# Tuning an antibody Fv against a Corynebacterium DUF6968 protein

The site on this DUF6968 domain-containing protein from Corynebacterium mixes aromatic and aliphatic side chains with acidic groups and an arginine, spread over strands, loops and a helix. The chemical problem for a binder is to cover nonpolar surface while accommodating the charges beside it.

Target sequence: MAFIETPVLQRVLQKLDGSSIEILVSAPVLEGQDWFTNWSIKGLEDGDVNLSSGGIDSMQSMMFALSAIGDRIAAEQQELLFMGSESLQLLRTAPPIEPDLWSASVQAPTA

Starting Fv: VH: QVQLVQSGAEVKKPGASVKVSCKASGYTSRYILFHWVRQAPGQGLEWMGYIFYLNGFTKYNEKFRGKATMTSDTSASTAYMELSSLRSDDTAVYYCARDANQGTSFAYWGQGTTVTVSS VL: DIVMTQSPSTLSASVGDRVTITCKASQDVDDFFAWYQQKPGKAPKLLISDNNKLQSGVPSRFSGSGSGTEFTLTISSLQPDDFATYFCQQYFGHLGTFGQGTKLEIK

Folding the sequences together gives this model.
């Protein structure tokens, strides 16, 4: 059984050597009292990452998964491209505006 | 060279609380979860739960819900676990642990914090 | 919840023996499976991750095998340093659960 059986979100990033990093996210699933979103990053130099992000509902679980992915990709030392751009357009955990609140941000070109 | 350094041993009376710290150092930018594991004297390893360091999400083993409270301080690279309403059967070694960057197997362990609850 | 059943609880063996320790998961955990060694007074040490991936610095006499619901740790030629307690762990999804442990004793 694959960790990600049926992804609901996917993104491909490119390394400068032409090889790829693949991000896969599955649908959130209720487990006990919390929701969990499985996600994978394949093709990293140190090997694949397979983790699960929990949340109080499906939306929070997905938001935490997306920011965890962005934060993990940002820790990579190598240059990565999304559709030829250095702007990867991934959600990032951001400094909180108020204490005890979680914040996240993303920057993307305007349409 | 990830290292997890825990706070020192504690001796407490029943009814008190204790807060154990786990400070990460070294190459830590890729680790997302802090796990806590209990080992009572002469017994096996018992997973207590985790905290997702950057967003504060916690998942508890049902056995420890209400007994343990896990928090983190991202500015100090430190995770905390507080045990409340201590009883003699809370006497144990408490470990923090983290995965390598590939999953939830625990590649890095703190040295353990012995909590002794006696009257 | 996934239950890990580890056997035997205690294993007596001599230096040079080939020993096996088995863990059974209550449901399929794929290859998300690890083995730990623990000596008295010390934190556990990760030996094998992802079923059969030997960790850096762990002697090659240790190996992991199995899949899905049944996993085996094998020590091909027991050394004095190997007398310890061994724990299995599954980490399928977000929960990490341990087997109850196997104490490996000198015969």
């Amino acid at each position: 059984m694959a960790f990600i059986e049926t992804p609901v979100l996917q993104r491909v990033l490119q390394k400068l050597d032409g090889s790829s990093i693949e991000i896969l996210v599955s649908a959130p699933v209720l487990e006990g009292q919390d929701w969990f979103t499985n996600w994978s990053i394949k093709g990293l130099e140190d090997g694949d990452v397979n983790l699960s992000s929990g949340g109080i509902d499906s939306m929070q679980s997905m938001m935490f998964a997306l920011s965890a992915i962005g934060d993990r990709i940002a820790a990579e030392q190598q240059e990565l491209l999304f559709m030829g751009s250095e702007s990867l357009q991934l959600l990032r955990t951001a400094p909180p505006i108020e204490p005890d609140l979680w914040s996240a941000s993303v920057q993307a070109p305007t349409a | 060279q990830v290292q997890l350094v825990q706070s020192g041993a504690e001796v407490k009376k029943p009814g008190a609380s204790v807060k154990v710290s786990c400070k990460a150092s070294g190459y830590t930018s890729r680790y997302i979860l802090f796990h806590w594991v209990r080992q009572a004297p002469g017994q096996g390893l018992e997973w207590m739960g985790y905290i997702f360091y950057l967003n504060g999400f916690t998942k508890y083993n049902e056995k420890f819900r209400g007994k343990a409270t896990m928090t983190s301080d991202t500015s100090a690279s430190t995770a905390y676990m507080e045990l409340s309403s201590l009883r003699s059967d809370d006497t144990a070694v408490y470990y923090c642990a983290r995965d390598a960057n590939q999953g939830t197997s625990f590649a890095y362990w703190g040295q353990g914090t012995t909590v002794t609850v006696s009257s | 919840d996934i239950v890990m059943t580890q056997s035997p609880s205690t294993l007596s063996a001599s230096v040079g023996d080939r020993v096996t320790i088995t863990c059974k998961a209550s449901q399929d955990v794929d290859d998300f499976f690890a083995w730990y060694q623990q000596k008295p007074g010390k934190a556990p040490k990760l030996l094998i991750s992802d079923n059969n991936k030997l960790q850096s610095g762990v002697p090659s006499r240790f190996s992991g095998s199995g899949s899905g619901t049944e996993f085996t740790l094998t020590i091909s030629s027991l050394q004095p340093d190997d007398f310890a307690t061994y724990f299995c762990q599954q980490y399928f999804g977000h929960l990490g659960t341990f087997g109850q442990g196997t104490k490996l004793e000198i015969k």

Residues are numbered sequentially along each chain, not by an antibody convention. Every structure here, and every verdict on whether a mutation helps, hurts or changes nothing, is computed rather than measured. Each step starts from the working design, the best so far, and is compared with it.

## Step 1: heavy-chain F57->H

Heavy-chain F57, in CDR-H2, lies against target D34, F36, G54, G55 and F64. Histidine here is predicted to weaken binding greatly, so phenylalanine stays. The variant cannot be placed reliably on the target. A smaller, more polar ring probably suits this patch of aromatic side chains and glycine backbone poorly.

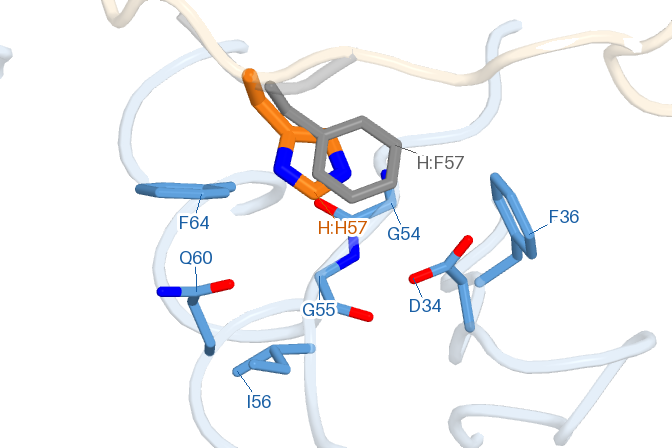
Heavy-chain F57->H is laid onto the earlier pose near target D34, F36, G54, G55 and F64, with the old side chain gray, the new one orange and target residues blue. Here and below, any dashes link polar atoms that lie close in one sampled model; the text goes by what most predictions agree on, which may be fewer bonds.

## Step 2: heavy-chain F52->P, L54->E and N101->L

In CDR-H2, heavy-chain F52 contacts target S53 and A68, and heavy-chain L54 meets target D71. Heavy-chain N101, in CDR-H3, grazes target D46, D48, V49 and R72.

The combination is inferior by the score and is dropped. Its binding geometry is uncertain. Proline may distort the loop, and glutamate may repel target D71, but neither mutation is tested alone.

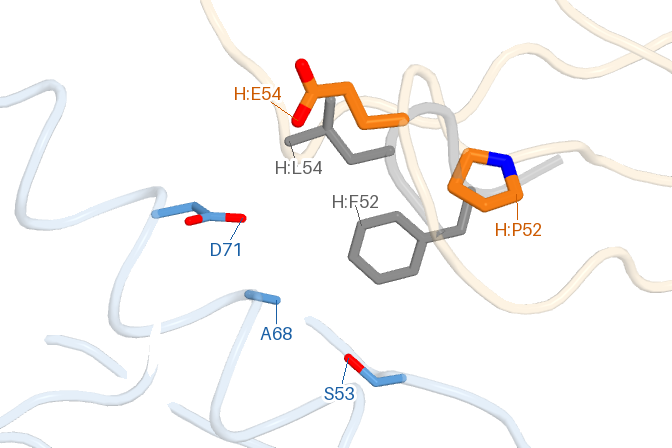
Heavy-chain L54->E and F52->P are shown with target S53, A68 and D71.

## Step 3: heavy-chain F57->M

Methionine replaces the heavy-chain F57 ring that spans target D34, F36, G54, G55 and F64. This variant is predicted to bind far more weakly and is set aside, with no dependable model of its complex. Since histidine and methionine both fall short, the patch seems to need a side chain that is flat as well as hydrophobic.

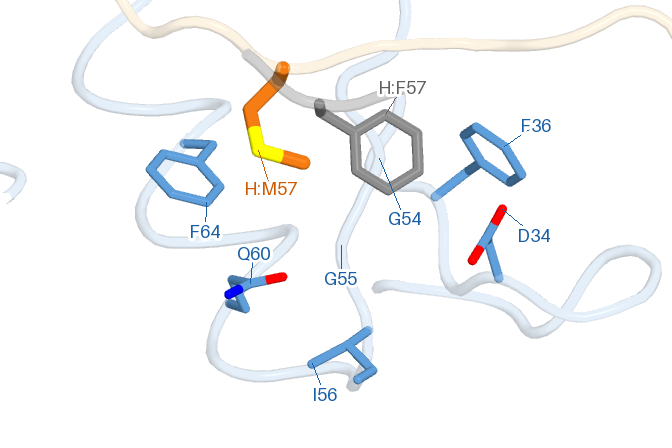
Heavy-chain F57->M appears beside target D34, F36, G54, G55 and F64.

## Step 4: heavy-chain R30->L

Heavy-chain R30, in CDR-H1, forms salt bridges with target D46 and E76 and sits close to the positive charge of target R72. Leucine is predicted to improve binding, and it enters the working design.

Heavy-chain L30 has no persistent partner, while light-chain D30 now rests against target M1. Relief of repulsion may outweigh the lost salt bridges, which often contribute little when exposed to water.

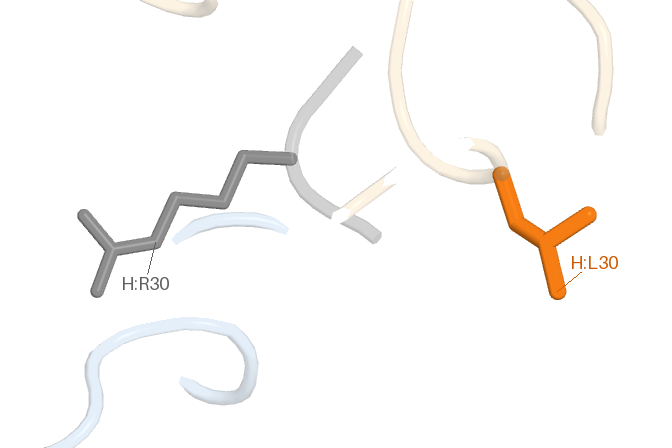
Heavy-chain R30->L is shown with the old binder laid onto the new pose and no target residue near enough to draw.

## Step 5: heavy-chain K59->R, light-chain D30->F and K53->N

Heavy-chain K59 in CDR-H2 leans on target F36, and light-chain D30 in CDR-L1 on target M1. Light-chain K53, in CDR-L2, makes no lasting contact.

Together the mutations are expected to hurt badly, and none is kept. No trustworthy pose emerges. The bulkier arginine or phenylalanine might crowd an existing contact, but the cause is unresolved.

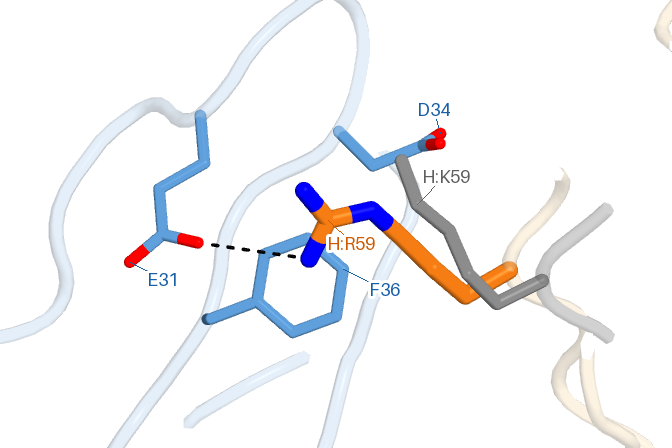
Heavy-chain K59->R is drawn with target E31, D34 and F36.

## Step 6: heavy-chain Y31->A

Heavy-chain Y31, in CDR-H1, has no consistent contact with the target. Trimming it to alanine is predicted to impair binding, so the working design is unchanged.

The alanine does reach target D71, so the contacts do not explain the loss. The tyrosine may support the loop's shape in this sequence.

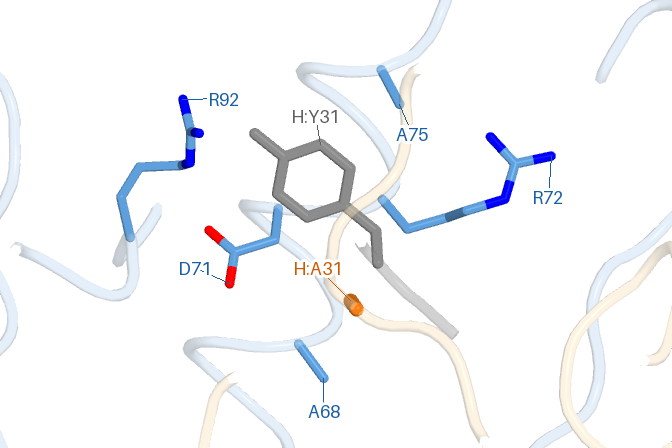
Heavy-chain Y31->A is shown near target A68, D71, R72 and A75.

## Step 7: heavy-chain G103->K and T104->R, light-chain F92->L

In CDR-H3, heavy-chain G103 brushes target N50 and L51, and heavy-chain T104 also skims that leucine. Light-chain F92, in CDR-L3, just reaches target M1.

By the score this variant is far inferior, and it is discarded. Its placement is unreliable. Long cationic side chains may not fit against the target strand, though the light-chain mutation could also contribute.

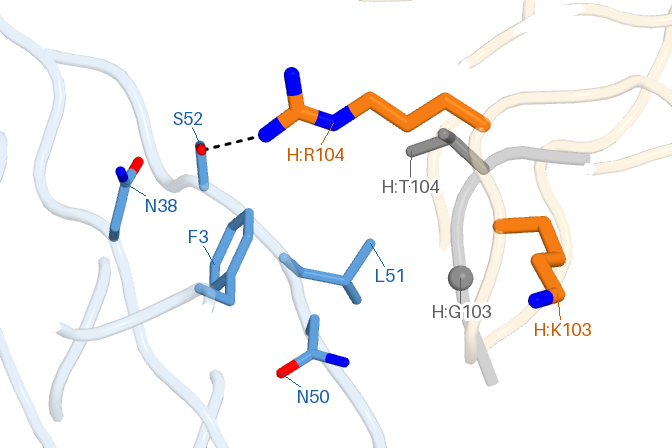
Heavy-chain G103->K and T104->R appear with target F3, N38, N50, L51 and S52.

## Step 8: heavy-chain N55->T and Q102->W, light-chain H94->K

Heavy-chain N55 in CDR-H2 touches target F64 and W102, and heavy-chain Q102 in CDR-H3 hydrogen-bonds to the backbone of target D46. Light-chain H94 in CDR-L3 hydrogen-bonds to target E31 and nestles against it, F36 and S52.

The set is predicted to weaken binding sharply and is not carried forward. The new contacts cannot be modelled with confidence. Disturbing several fitted polar side chains at once plausibly costs more than a lysine near target E31 could return.

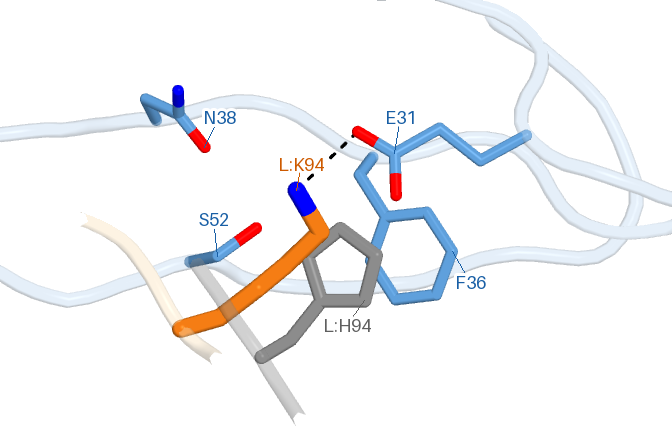
Light-chain H94->K is shown among target E31, F36, N38 and S52.

## Step 9: heavy-chain I32->Y

Heavy-chain I32, in CDR-H1, holds no stable contact with the target. With tyrosine, predicted binding is about the same, and isoleucine stays.

The new ring grazes target L51 and R72, while light-chain D30 leaves target M1. These changes appear either minor or offsetting.

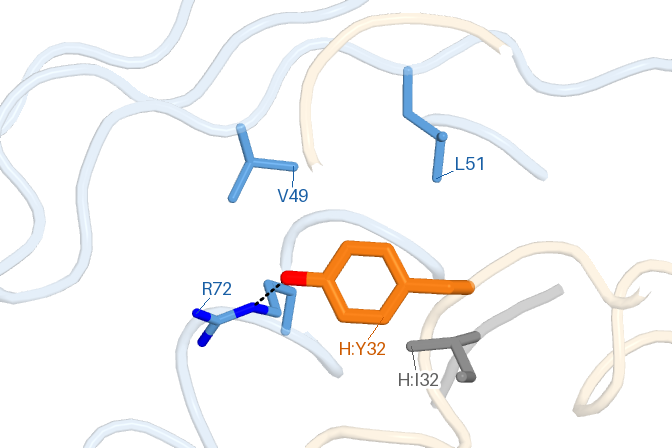
Heavy-chain I32->Y is drawn beside target V49, L51 and R72.

## Step 10: heavy-chain S29->F, Y31->A and L54->G

Heavy-chain S29 and Y31, in CDR-H1, lack regular target partners, while heavy-chain L54 in CDR-H2 rests on target D71. The variant is predicted to bind far more tightly and becomes the working design.

CDR-H1 now lies along the target helix. Heavy-chain F29 covers target R72 and A75, and heavy-chain A31 fits against target W39 and A68. Heavy-chain Y27 and L30 gain target A75 and D71, respectively, and heavy-chain Q102 hydrogen-bonds to the backbone of target D48. Heavy-chain G54 only skims target T93, and heavy-chain F57 loses target F64.

Y31->A alone is unfavorable in step 6, so its effect probably depends on its companions. Phenylalanine may supply an anchor while the smaller residues let the loops approach, but no single mutation can take the credit.

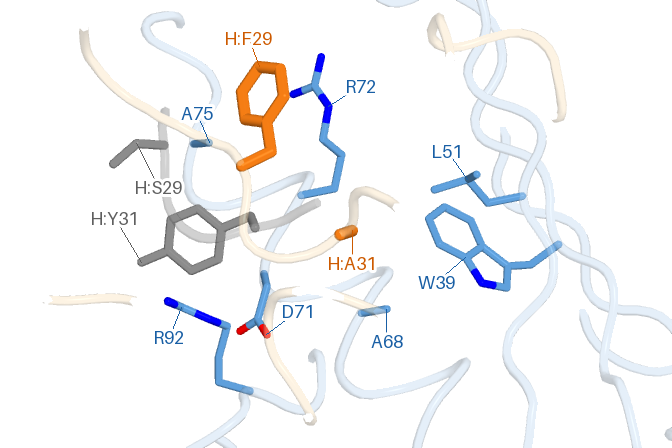
Heavy-chain Y31->A and S29->F are shown with target W39, A68, D71, R72 and A75.

## Step 11: heavy-chain F52->Y, A100->S and T104->P

Heavy-chain F52 sits on target A68, whereas heavy-chain A100 and T104 in CDR-H3 have no firm contacts. These mutations are predicted to impair binding severely and are left behind.

Heavy-chain Y52 meets target S53 instead, heavy-chain S100 remains unengaged, and heavy-chain P104 brushes target N50 and L51. Heavy-chain A31 loses target W39, and heavy-chain F57 loses target F36. The added hydroxyl or the rigid proline may shift the binder enough to loosen packing elsewhere.

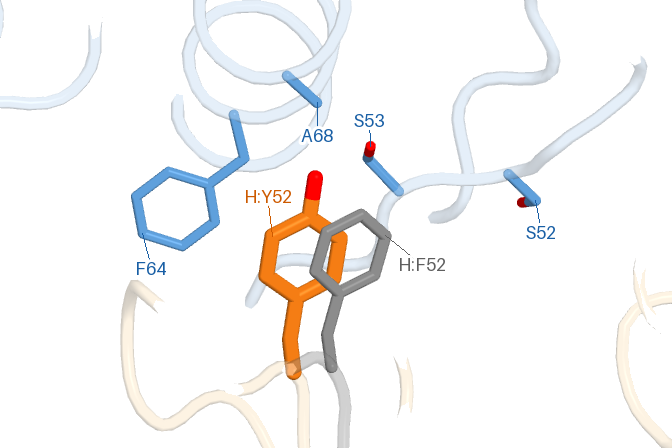
Heavy-chain F52->Y appears near target S52, S53, F64 and A68.

## Step 12: heavy-chain D99->N and Q102->T, light-chain F92->Y

In CDR-H3, heavy-chain D99 lightly touches target L51, and heavy-chain Q102 hydrogen-bonds to target N50 and the backbone of target D48. Light-chain F92 now has no settled contact. The combination is predicted to strengthen binding, and all three mutations join the working design.

Heavy-chain T102 presses against target D48 and makes a backbone-to-backbone hydrogen bond with target N50, while heavy-chain T104 settles onto target L51. Heavy-chain N99 still only grazes that leucine, and light-chain Y92 finds no partner. The shorter, β-branched threonine may help the loop pair with the strand, and removing a negative charge may suit this acidic surface. Neither effect is isolated.

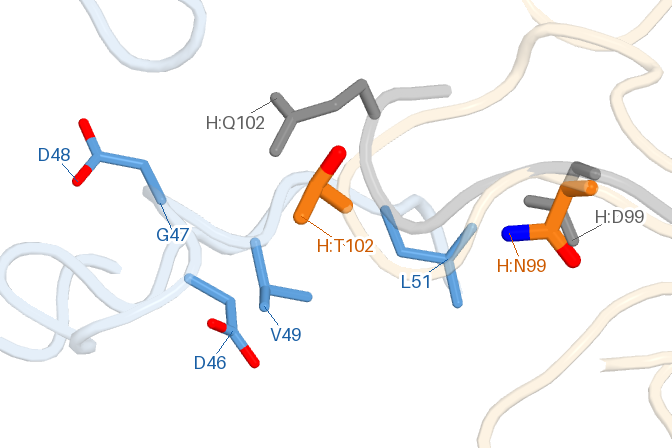
Heavy-chain Q102->T and D99->N are shown near target D46, D48, V49 and L51, with the old binder laid onto the new pose.

## Step 13: heavy-chain L30->K and A31->F, light-chain D31->W

Heavy-chain L30 contacts target D71, and heavy-chain A31 is tucked against target W39 and A68. Light-chain D31, in CDR-L1, has no sustained contact.

Much weaker binding is predicted, so the working design stands. No reliable complex is obtained. Phenylalanine may overfill the alanine's space, and lysine may restore repulsion with target R72, although the tryptophan cannot be ruled out.

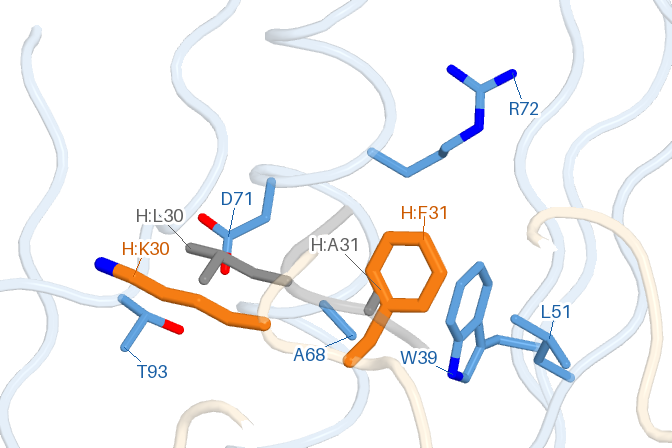
Heavy-chain A31->F and L30->K are drawn with target W39, A68, D71 and R72.

## Step 14: light-chain G93->S

Light-chain G93, in CDR-L3, makes glancing contact with target E31. Serine is roughly equivalent by the score and is not adopted.

Its contact is just as light, though light-chain H94 gains a backbone hydrogen bond to target E31. The position seems to tolerate a small side chain, and the extra bond may merely replace one with water.

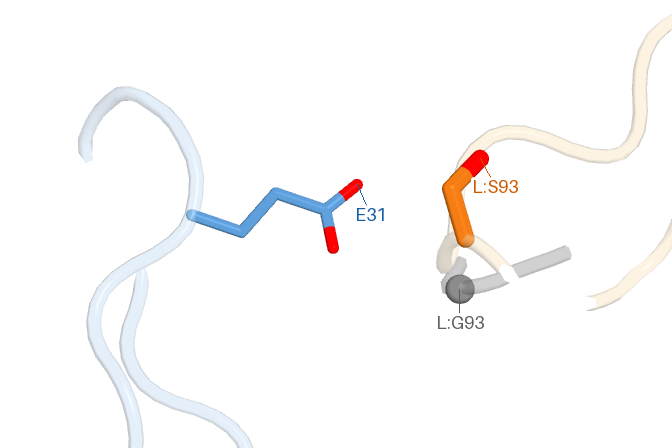
Light-chain G93->S is shown next to target E31.

## Step 15: heavy-chain I32->Y

In the current working design, heavy-chain I32 just touches target L51. Tyrosine is expected to hurt here, and isoleucine is retained.

The ring grazes target R72 and heavy-chain L30 gains target T93, but heavy-chain A31 and F52 lose target W39 and S53, respectively. The same mutation is neutral in step 9, which suggests that CDR-H1 has less room for bulk once it lies against the target.

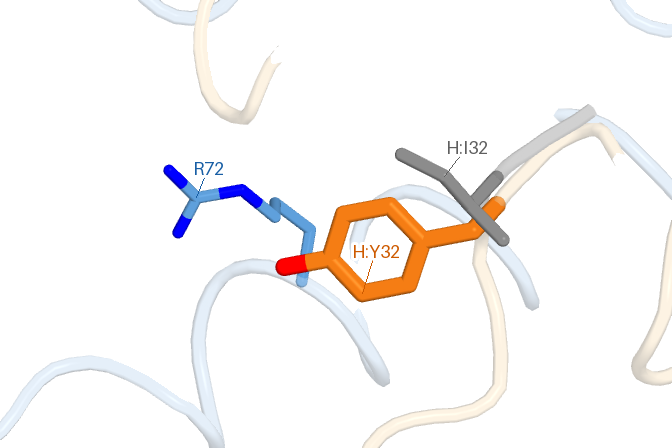
Heavy-chain I32->Y appears with target R72.

## Step 16: heavy-chain Y53->I

Heavy-chain Y53, in CDR-H2, makes no enduring contact with the target. Isoleucine is predicted to weaken binding greatly, so tyrosine stays.

The isoleucine is likewise unengaged, but heavy-chain L33 and F52 both lose target L51, and heavy-chain T102 loses target D48. The tyrosine probably braces the loops that carry these contacts.

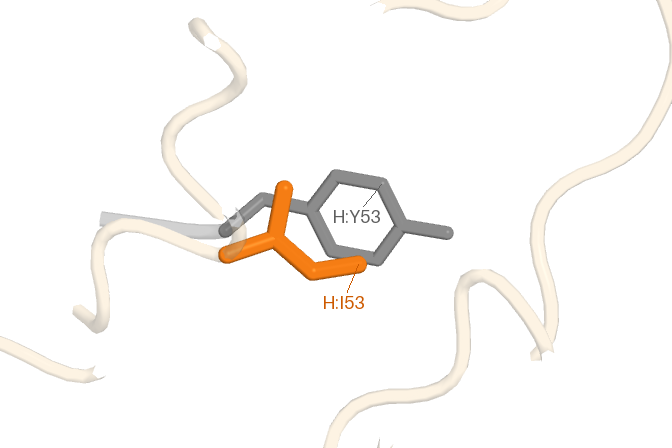
Heavy-chain Y53->I is shown with no target residue close enough to draw.

## The resulting design

The design from step 12 is the best overall and is predicted to bind far more tightly than the starting Fv. It carries heavy-chain S29->F, R30->L, Y31->A, L54->G, D99->N and Q102->T, plus light-chain F92->Y.

Final Fv: VH: QVQLVQSGAEVKKPGASVKVSCKASGYTFLAILFHWVRQAPGQGLEWMGYIFYGNGFTKYNEKFRGKATMTSDTSASTAYMELSSLRSDDTAVYYCARNANTGTSFAYWGQGTTVTVSS VL: DIVMTQSPSTLSASVGDRVTITCKASQDVDDFFAWYQQKPGKAPKLLISDNNKLQSGVPSRFSGSGSGTEFTLTISSLQPDDFATYFCQQYYGHLGTFGQGTKLEIK

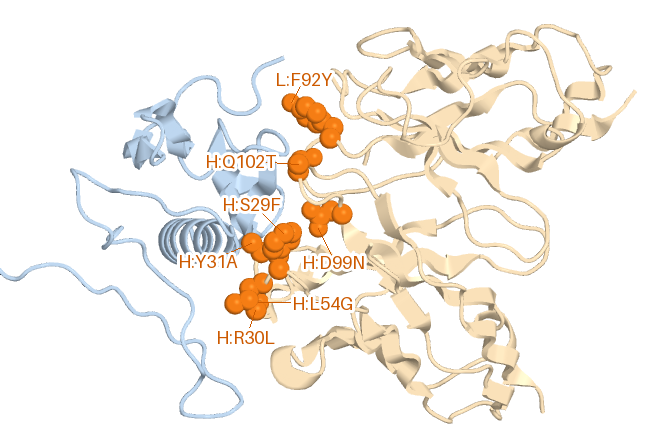
The whole final complex is shown with the target pale blue, the binder pale orange and side chains that differ from the start as orange spheres.

## What this target wants from a binder

The predictions favor an interface built mainly on nonpolar heavy-chain packing. The clearest preference is phenylalanine at heavy-chain 57, over target F36, G54, G55 and F64. Nearby, heavy-chain F52 covers target L51, S53 and A68, and heavy-chain L33 shares target L51. Along the helix, the favored arrangement combines aromatic heavy-chain Y27 and F29, uncharged L30 and small A31, accompanied by G54 in CDR-H2.

Polar contacts complete the modelled interface. Compact heavy-chain T102 pairs its backbone with target N50, heavy-chain K59 forms a salt bridge with target D34, and light-chain H94 hydrogen-bonds to target E31 and S52.

The predictions argue against histidine or methionine at heavy-chain 57, arginine at heavy-chain 30, and tyrosine at heavy-chain 32 once CDR-H1 is seated. They also favor keeping heavy-chain Y53 despite its lack of direct contact. Bulk at heavy-chain 31 in the seated loop, replacements for heavy-chain F52, and long cations at heavy-chain 103 and 104 look unfavorable too, although that evidence comes only from combined mutations.